Designing an antibody Fv against the UPF0102 protein HMPREF0043_01988

The target is the UPF0102 protein HMPREF0043_01988 from Actinomycetaceae: MSFTVPALSVDAGARELGEWGEEVAARLLTAHGYAVLARNWRCRHGELDIVASAPAASTVVGVEVKTRRKGGRVGAIEAVSPEKAARLRRLLAAWADEHDARCDRLRVDLLAITVDDAGECLVEHVEGLS

The starting Fv, numbered sequentially along its heavy (H:) and light (L:) chains, with unprefixed residues reserved for the target, is: VH: QVQLTESGPGLVAPSQSLSITCTVSGFSLSKRSLHWVRQPPGKGLEWLVVIWKDGGSTYNSALKSRLSISKDNSKSQVFLKMNSLQTDDTAMYYCARNRLMQYWGQGTTLTVSS VL: DIELTQSPATLSVTPGDSVSLSCRASQSVYLLIHWYQQKSHESPRLLIKYESELESGIPSRFSGSGSGTDFTLSINSVETEDFGMYFCQQSYDLPYTFGGGTKLEIK

Modelled complex:
Amino acid sequence: MSFTVPALSVDAGARELGEWGEEVAARLLTAHGYAVLARNWRCRHGELDIVASAPAASTVVGVEVKTRRKGGRVGAIEAVSPEKAARLRRLLAAWADEHDARCDRLRVDLLAITVDDAGECLVEHVEGLS
Amino acid sequence: QVQLTESGPGLVAPSQSLSITCTVSGFSLSKRSLHWVRQPPGKGLEWLVVIWKDGGSTYNSALKSRLSISKDNSKSQVFLKMNSLQTDDTAMYYCARNRLMQYWGQGTTLTVSS
Amino acid sequence: DIELTQSPATLSVTPGDSVSLSCRASQSVYLLIHWYQQKSHESPRLLIKYESELESGIPSRFSGSGSGTDFTLSINSVETEDFGMYFCQQSYDLPYTFGGGTKLEIK
């Protein structure tokens, strides 16, 4: 499975890095057969980074995207707390209610991206946060 | 003002089939899903089926072989057809809007009796 | 199918009492539980959505809480207009299912 990673400036700040990571996430999901339904969706409960439909299933997925540079003092991507997962699920339900979306089940995922100075990235997809 | 109104034949003999209609106003069926729920006399609520805004449908598996749902967006109507009716299909039949079922019609009574 | 079990089946109270109604799910439904009120000869009316959120126009004496499998609807100081049936409903998975109901009646 292949997809094109977008260019990232070595001088990119936090905002540009986050936007880049979200684009990488969207392309990765599409390459794996997901259909992206929304990006950066906001409501009174907060913000969802990506809403997508999973392949071969009637499951709508809210995806939290976390992006970090390699080589800092930070190691592993911080796990999503049960409280954060519940909030993300409420946000996904709000999206589904507003769009009256077809789905048998709602799921919340984490997509963690680590990028090095050469532009190489490691992506970890955690399906189904509790 | 969102409004849903159910209508149907009222009384039907066993083994027959029927069609119950939900007529809606104040919104478009091309943008909202519609659910059917029934309630036997003195009993609880049973979810039957949803027709999604795209025209797809999902049925309660216990009743799937006897139900079909369709809609006409231009007439603002949703149709529930039930086959092979039995006396235990006697109930109040409601339509309700959205995944959350925030808006309900007044219901229409179906009595299945010889 | 996800089974919802409501208890008690009937709750007899005097206006002004505070009460709690229970709903237990056969598996976790997370916060995807909703509560409806149904008065005699009326359609169900959504009271609480997503475990604890009051629907617009619902008095603040109603509240909800839960733990993914065990859910409670609370009414602080019951008023005469509150008597009727109460149902929980899960929207986690199709088919959507309802509890058997709790009848709130005057003592």
């Amino acid at each position: 499975m292949s997809f094109t990673v977008p260019a990232l400036s070595v001088d990119a700040g936090a905002r540009e890095l986050g936007e880049w990571g979200e684009e990488v996430a969207a392309r990765l999901l599409t390459a794996h057969g997901y259909a992206v339904l929304a990006r950066n969706w906001r409501c009174r409960h907060g913000e969802l980074d990506i809403v997508a439909s999973a392949p071969a299933a009637s499951t709508v997925v809210g995806v939290e995207v976390k992006t970090r540079r390699k080589g800092g003092r930070v190691g592993a991507i911080e796990a999503v707390s049960p409280e954060k997962a519940a909030r993300l699920r409420r946000l996904l339900a709000a999206w589904a209610d507003e769009h009256d979306a077809r789905c048998d089940r709602l799921r919340v995922d984490l997509l963690a991206i680590t990028v090095d100075d050469a532009g190489e990235c490691l992506v970890e997809h955690v399906e189904g946060l509790s | 003002q969102v409004q849903l109104t159910e209508s149907g034949p009222g009384l039907v003999a066993p083994s027959q089939s029927l069609s119950i209609t939900c007529t809606v106003s104040g919104f478009s069926l091309s943008k909202r899903s519609l659910h059917w729920v029934r309630q036997p006399p003195g009993k609880g609520l049973e979810w039957l089926v949803v027709i999604w805004k795209d025209g797809g449908s999902t049925y309660n598996s216990a009743l799937k072989s006897r139900l079909s749902i369709s809609k006409d967006n231009s007439k603002s109507q949703v149709f529930l057809k039930m086959n092979s009716l039995q006396t235990d299909d006697t109930a109040m039949y409601y339509c309700a809007r959205n995944r959350l079922m925030q808006y309900w019609g007044q219901g229409t009574t179906l009595t299945v009796s010889s | 199918d996800i089974e919802l079990t409501q208890s008690p089946a009937t709750l007899s109270v005097t206006p002004g009492d505070s009460v709690s109604l229970s709903c237990r799910a056969s598996q976790s439904v997370y916060l995807l539980i909703h509560w409806y009120q149904q008065k005699s000869h009326e359609s169900p009316r959504l009271l609480i959505k997503y475990e604890s959120e009051l629907e617009s126009g619902i008095p603040s004496r109603f509240s909800g809480s839960g733990s993914g499998t065990d859910f409670t609807l609370s009414i602080n100081s019951v008023e005469t207009e509150d008597f009727g049936m109460y149902f929980c409903q899960q929207s986690y998975d199709l088919p959507y299912t309802f509890g058997g109901g709790t009848k709130l009646e005057i003592k």

Every structure and outcome here is a computed prediction, and none is a laboratory measurement.

The first mutant combines H:S33→K in CDR-H1 with L:E53→Y in CDR-L2. The serine hydrogen-bonds to D100, and the glutamate forms a salt bridge with R90. Predicted binding is weaker, so the starting design remains the template, the best so far. The lysine pairs with D97 and keeps only the backbone bond to D100, while the tyrosine touches H45 and hydrogen-bonds to R90. These contacts may be poor substitutes for the originals.

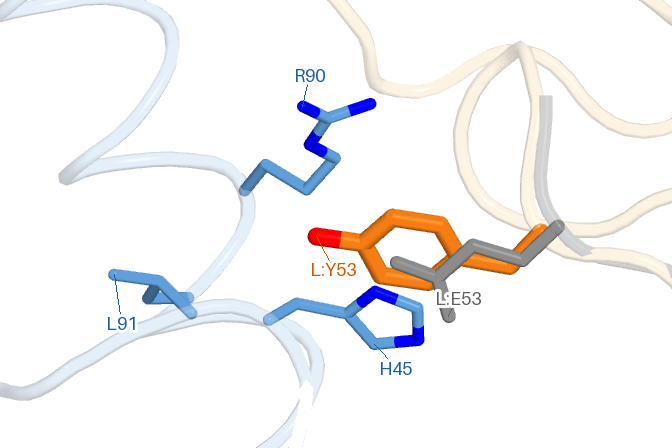
L:E53→Y near H45, R90 and L91, with the old binder laid onto the new pose, the old side chain gray, the new one orange and the target blue. These views use one predicted model apiece and draw its polar contacts as dashes; the text follows the consensus of the predictions, so the two can differ.

Next, H:S33→F joins L:Y50→H. The serine bonds to D100, while the CDR-L2 tyrosine lies along helix residues R90, A93 and D97, hydrogen-bonding to D97. The predicted effect is strongly negative. The complex cannot be placed reliably, so there are no new contacts to interpret.

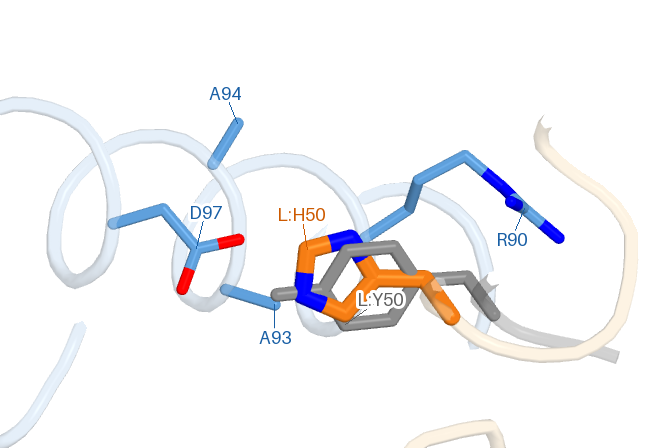
L:Y50→H with R90, A93, A94 and D97.

H:K53→R in CDR-H2 comes with L:Y30→N in CDR-L1. The lysine bonds to the H99 backbone, and the tyrosine rests against R89. This mutant comes out behind in the prediction. Both contacts survive, but asparagine offers R89 less surface than a ring does, a possible cost.

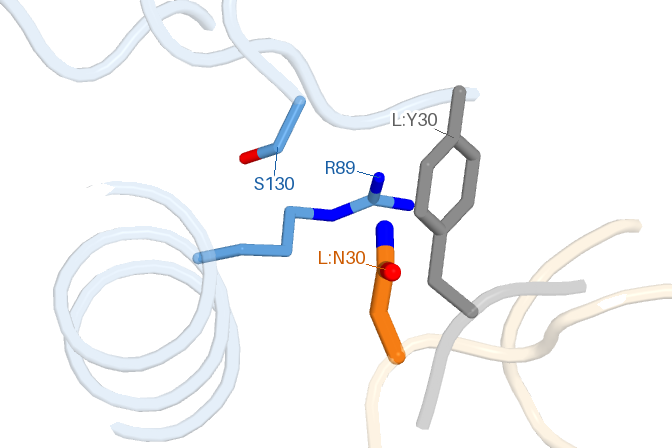
L:Y30→N with R89 and S130.

L:D93→Q replaces a CDR-L3 aspartate that forms a salt bridge with R105. The change is predicted to boost binding and enters the template. Glutamine lies against R105, L:Y92 gains a backbone-to-backbone hydrogen bond with L106, and L:Y30 reaches S130. The neutral residue may let the loop settle against the target's strand, outweighing the lost charge pair.

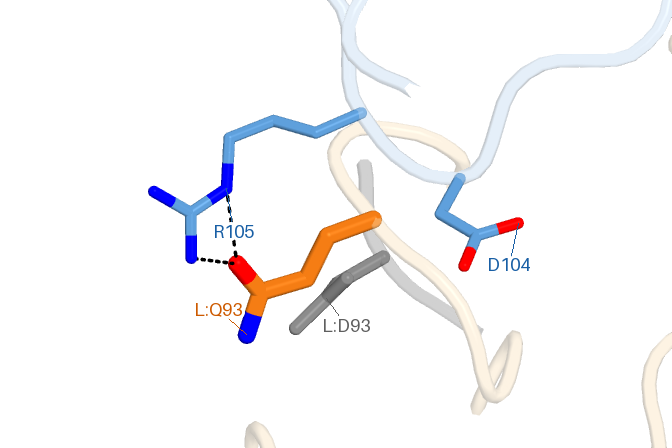
L:D93→Q with D104 and R105.

L:Y92→L and L:L94→M flank that glutamine. The tyrosine touches R105 and the leucine touches D104, while their backbones bond to L106 and D104, respectively. Predicted binding is stronger, and both changes are kept. The backbone bonds persist and methionine still covers D104, although position 92 loses R105. H:T58 now meets D104 and H:L100 meets D97, while H:R32 releases E98. The loop may fit better, but neither change can be credited alone.

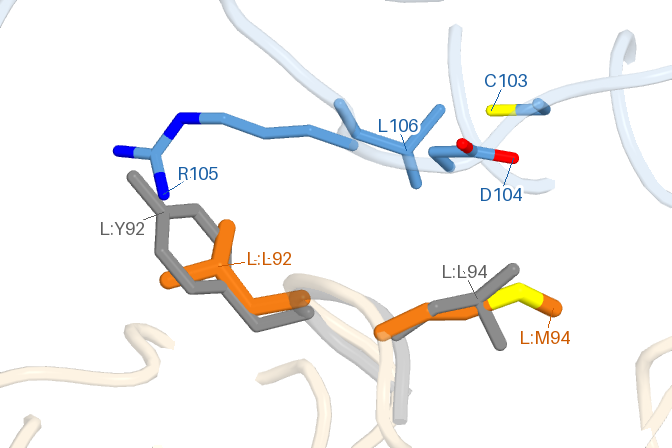
L:Y92→L and L:L94→M with D104, R105 and L106.

L:S91→Y enlarges a CDR-L3 serine that only grazes L106. This is predicted to diminish binding sharply. The tyrosine reaches A93 and hydrogen-bonds to D97, but L:L31 loses R89 and R90. The ring probably pushes CDR-L1 off the helix, showing how attractive local contacts can carry a cost elsewhere.

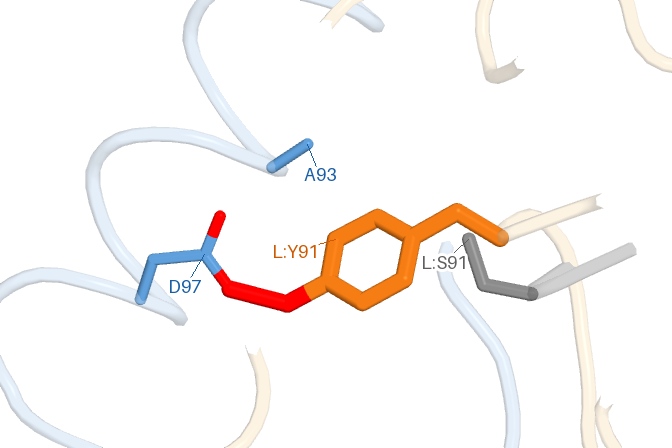
L:S91→Y with A93 and D97.

H:S57→Y in CDR-H2 is paired with L:Y30→N. The serine's backbone bonds to R102, and the light-chain tyrosine touches R89 and S130. The predicted effect is negative. The R102 bond holds, but asparagine misses S130, L:L31 loses R89, and L:L32 loses L106. A loosened CDR-L1 is a plausible cause, though the heavy-chain change may contribute.

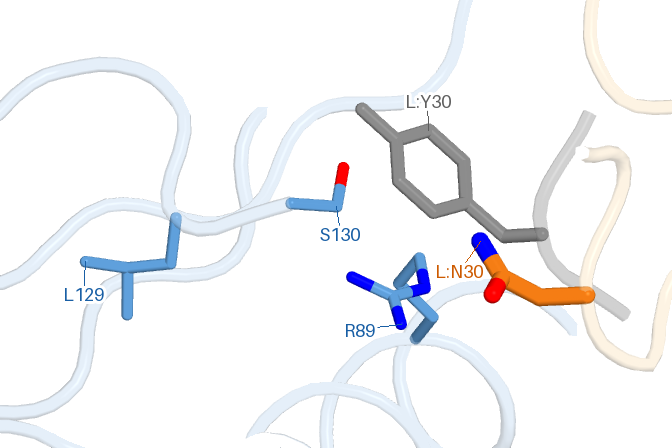
L:Y30→N with R89, L129 and S130.

H:L100→H in CDR-H3 accompanies L:L31→F in CDR-L1. The heavy-chain leucine contacts D97, and the light-chain one contacts R89 and R90. The pair comes out far behind in the prediction. Histidine hardly reaches D97, and phenylalanine adds A93. Meanwhile, H:R99 loses A96 and its backbone bond to D100, and L:L32 loses L106. Either ring could be shifting the neighboring loops.

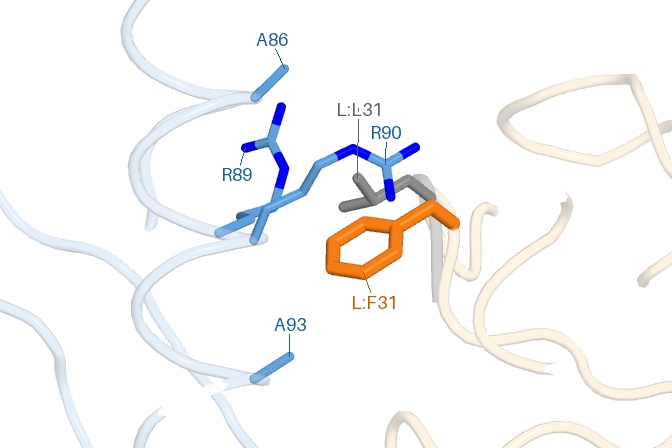
L:L31→F with A86, R89, R90 and A93.

H:R32→K alters a CDR-H1 arginine that only brushes D100 in this template. Predicted binding is essentially unchanged, so arginine stays. Lysine keeps the charge and is just as peripheral.

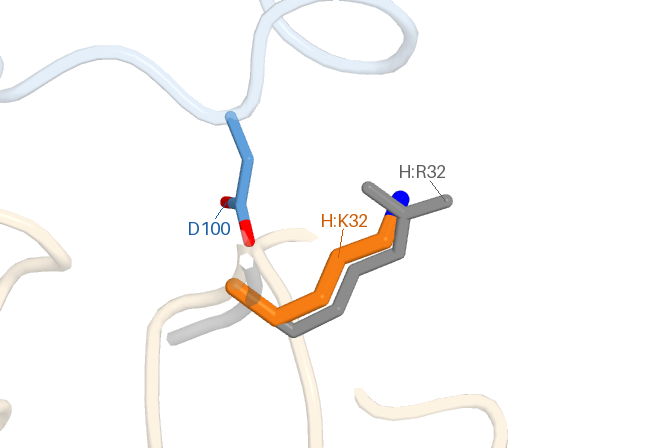
H:R32→K with D100.

L:Y50→I replaces the tyrosine that spans R90, A93 and D97 and hydrogen-bonds to D97. Predicted binding is much weaker. Isoleucine retains R90 and A93 but loses D97 entirely, and a new salt bridge from L:E51 to R90 does not compensate. Tyrosine's reach and hydroxyl appear important, which would also fit the earlier mutant with histidine here.

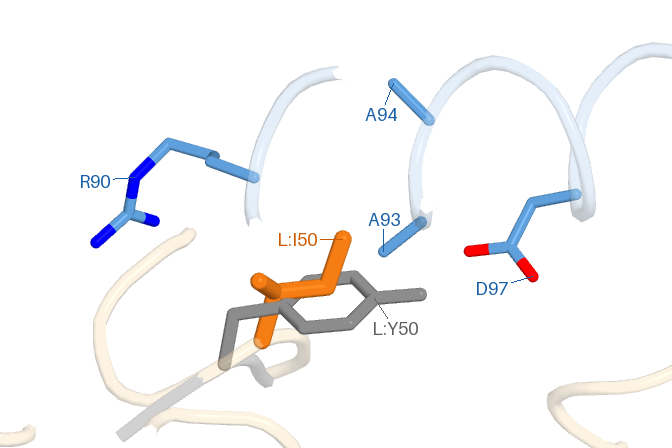
L:Y50→I with R90, A93, A94 and D97.

H:K53→T shortens the lysine that bonds to the H99 backbone and now also touches D100 and A101. The predicted effect is neutral, and the template stands. Threonine gives up nearly all of this contact, while H:R32 regains its bond to E98. The lysine's contacts seem dispensable or easily offset.

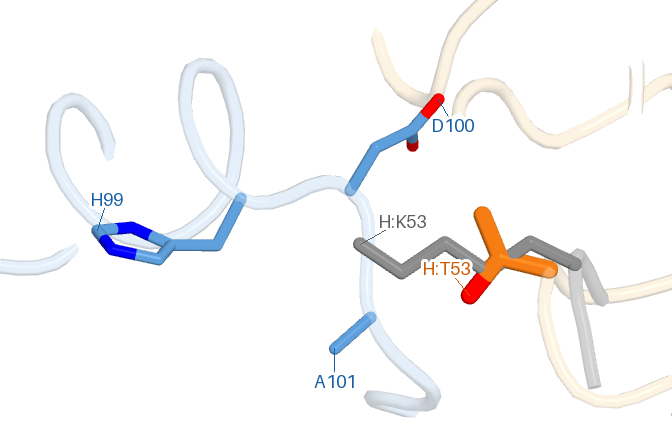
H:K53→T with H99, D100 and A101.

H:S57→G removes the side chain of a residue whose backbone bonds to R102. The mutant comes out level in the prediction and is not kept. That bond disappears, as does the backbone bond from H:R99 to D100. The contacts do not explain why these losses are tolerated.

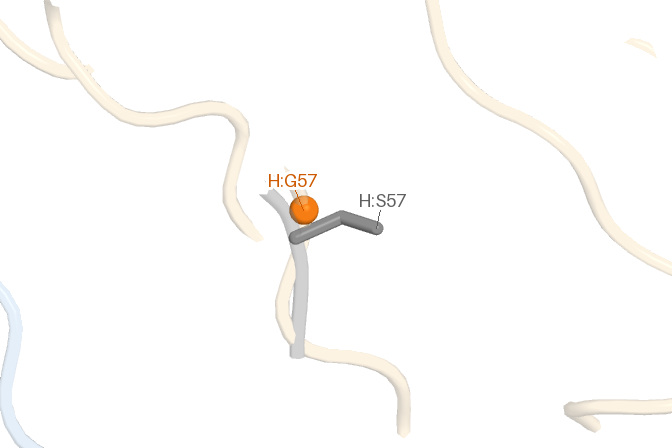
H:S57→G, with no target residue close enough to be drawn.

H:R99→L replaces the CDR-H3 arginine that touches A96, forms a salt bridge with D97 and bonds through its backbone to D100. It is predicted to diminish binding. Leucine keeps only A96, while L:Y50 loses its bond to D97 and L:L32 loses L106. The arginine likely both complements the acidic D97 and steadies nearby light-chain contacts.

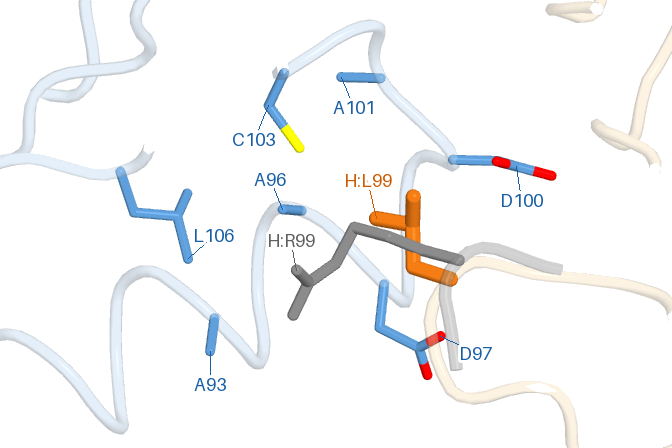
H:R99→L with A96, D97, D100 and A101.

H:K53→R now appears alone, replacing the lysine that contacts H99, D100 and A101. Predicted binding stays about the same, and lysine is retained. Arginine preserves the contacts with H99 and D100. Although the template has since changed, this suggests that L:Y30→N was the costly part of their earlier pairing.

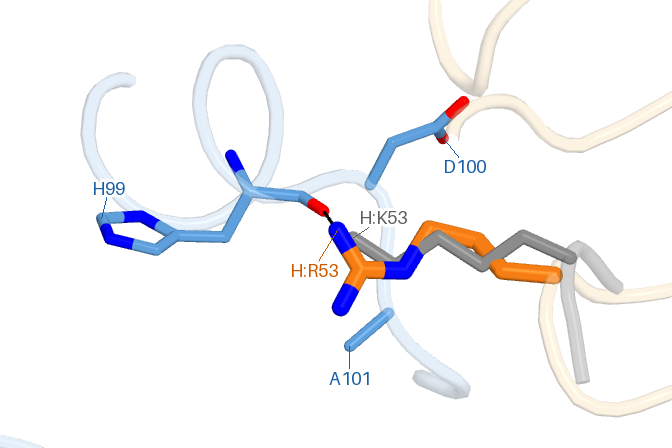
H:K53→R with H99, D100 and A101.

H:N98→S in CDR-H3 comes with L:L32→Y in CDR-L1. The asparagine scarcely contacts D100, and the leucine rests on L106. The predicted effect is positive, and both changes join the template. Serine hydrogen-bonds to D100, while tyrosine keeps L106, lies against R89 and bonds to its backbone. H:R32 also bonds to the backbones of D97 and E98, although L:Y50 no longer lies against R90. Each new hydroxyl finds a partner, so either or both may explain the gain.

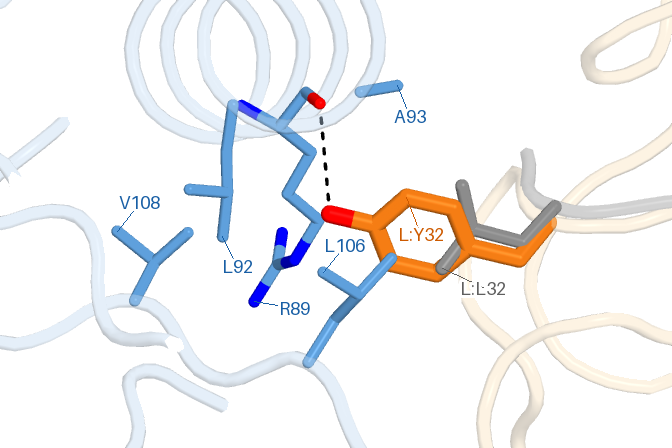
L:L32→Y with R89, L92, A93 and L106.

H:L100→K replaces a leucine that is now only marginally in contact with D97. Predicted binding hardly moves, and leucine stays. Lysine touches D97 without forming a salt bridge, which may be why its charge adds nothing evident.

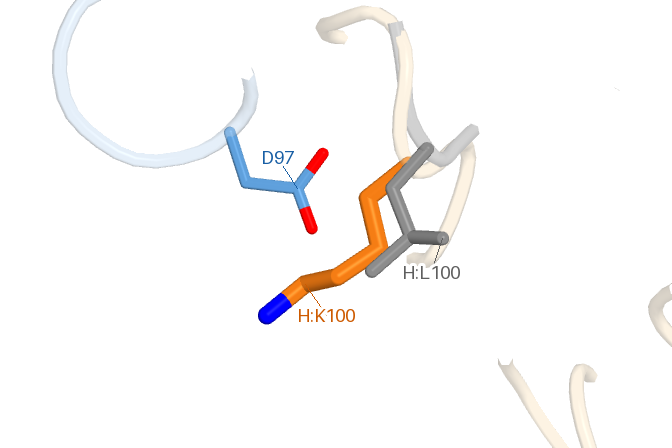
H:L100→K with D97.

The best design carries H:N98→S, L:L32→Y, L:Y92→L, L:D93→Q and L:L94→M. Its interface is modelled with confidence, and its predicted binding is much stronger than that of the starting design: VH: QVQLTESGPGLVAPSQSLSITCTVSGFSLSKRSLHWVRQPPGKGLEWLVVIWKDGGSTYNSALKSRLSISKDNSKSQVFLKMNSLQTDDTAMYYCARSRLMQYWGQGTTLTVSS VL: DIELTQSPATLSVTPGDSVSLSCRASQSVYLYIHWYQQKSHESPRLLIKYESELESGIPSRFSGSGSGTDFTLSINSVETEDFGMYFCQQSLQMPYTFGGGTKLEIK

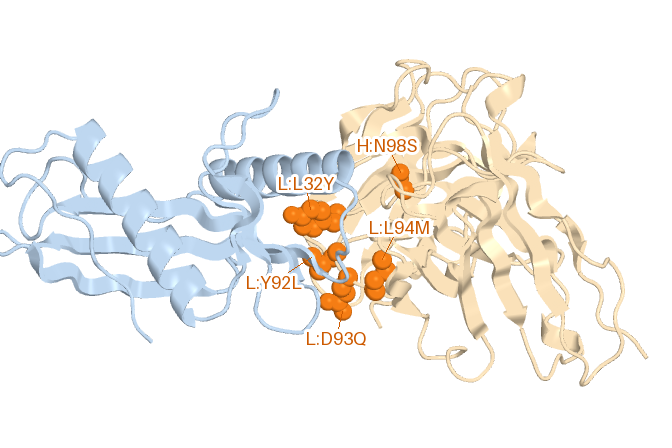
The final complex, with the target pale blue, the binder pale orange and side chains that differ from the start as orange spheres.

The predictions favor a binder that follows the target's helix from A86 to H99, the loop around D100 and the strand at R105 and L106. The clearest preferences center on D97, which is met by a tyrosine hydroxyl at L:50 and a positive arginine at H:99. D100 suits small hydrogen-bonding residues, with serines at H:33 and H:98. Around R89 and R90, the favored arrangement has tyrosines at L:30 and L:32, leucine at L:31 and an acidic L:E53, though these preferences come from paired changes.

Along D104 to L106, the predictions favor backbone hydrogen bonding from CDR-L3, with neutral glutamine over aspartate at L:93, flanked by leucine and methionine. H:32, H:53, H:57 and H:100 each tolerate at least one substitution without a predicted gain. The changes to avoid are a bulky ring at L:91 and the loss of L:Y50 or H:R99. More tentatively, the predictions also disfavor large residues at H:33, asparagine at L:30, and phenylalanine at L:31 together with histidine at H:100.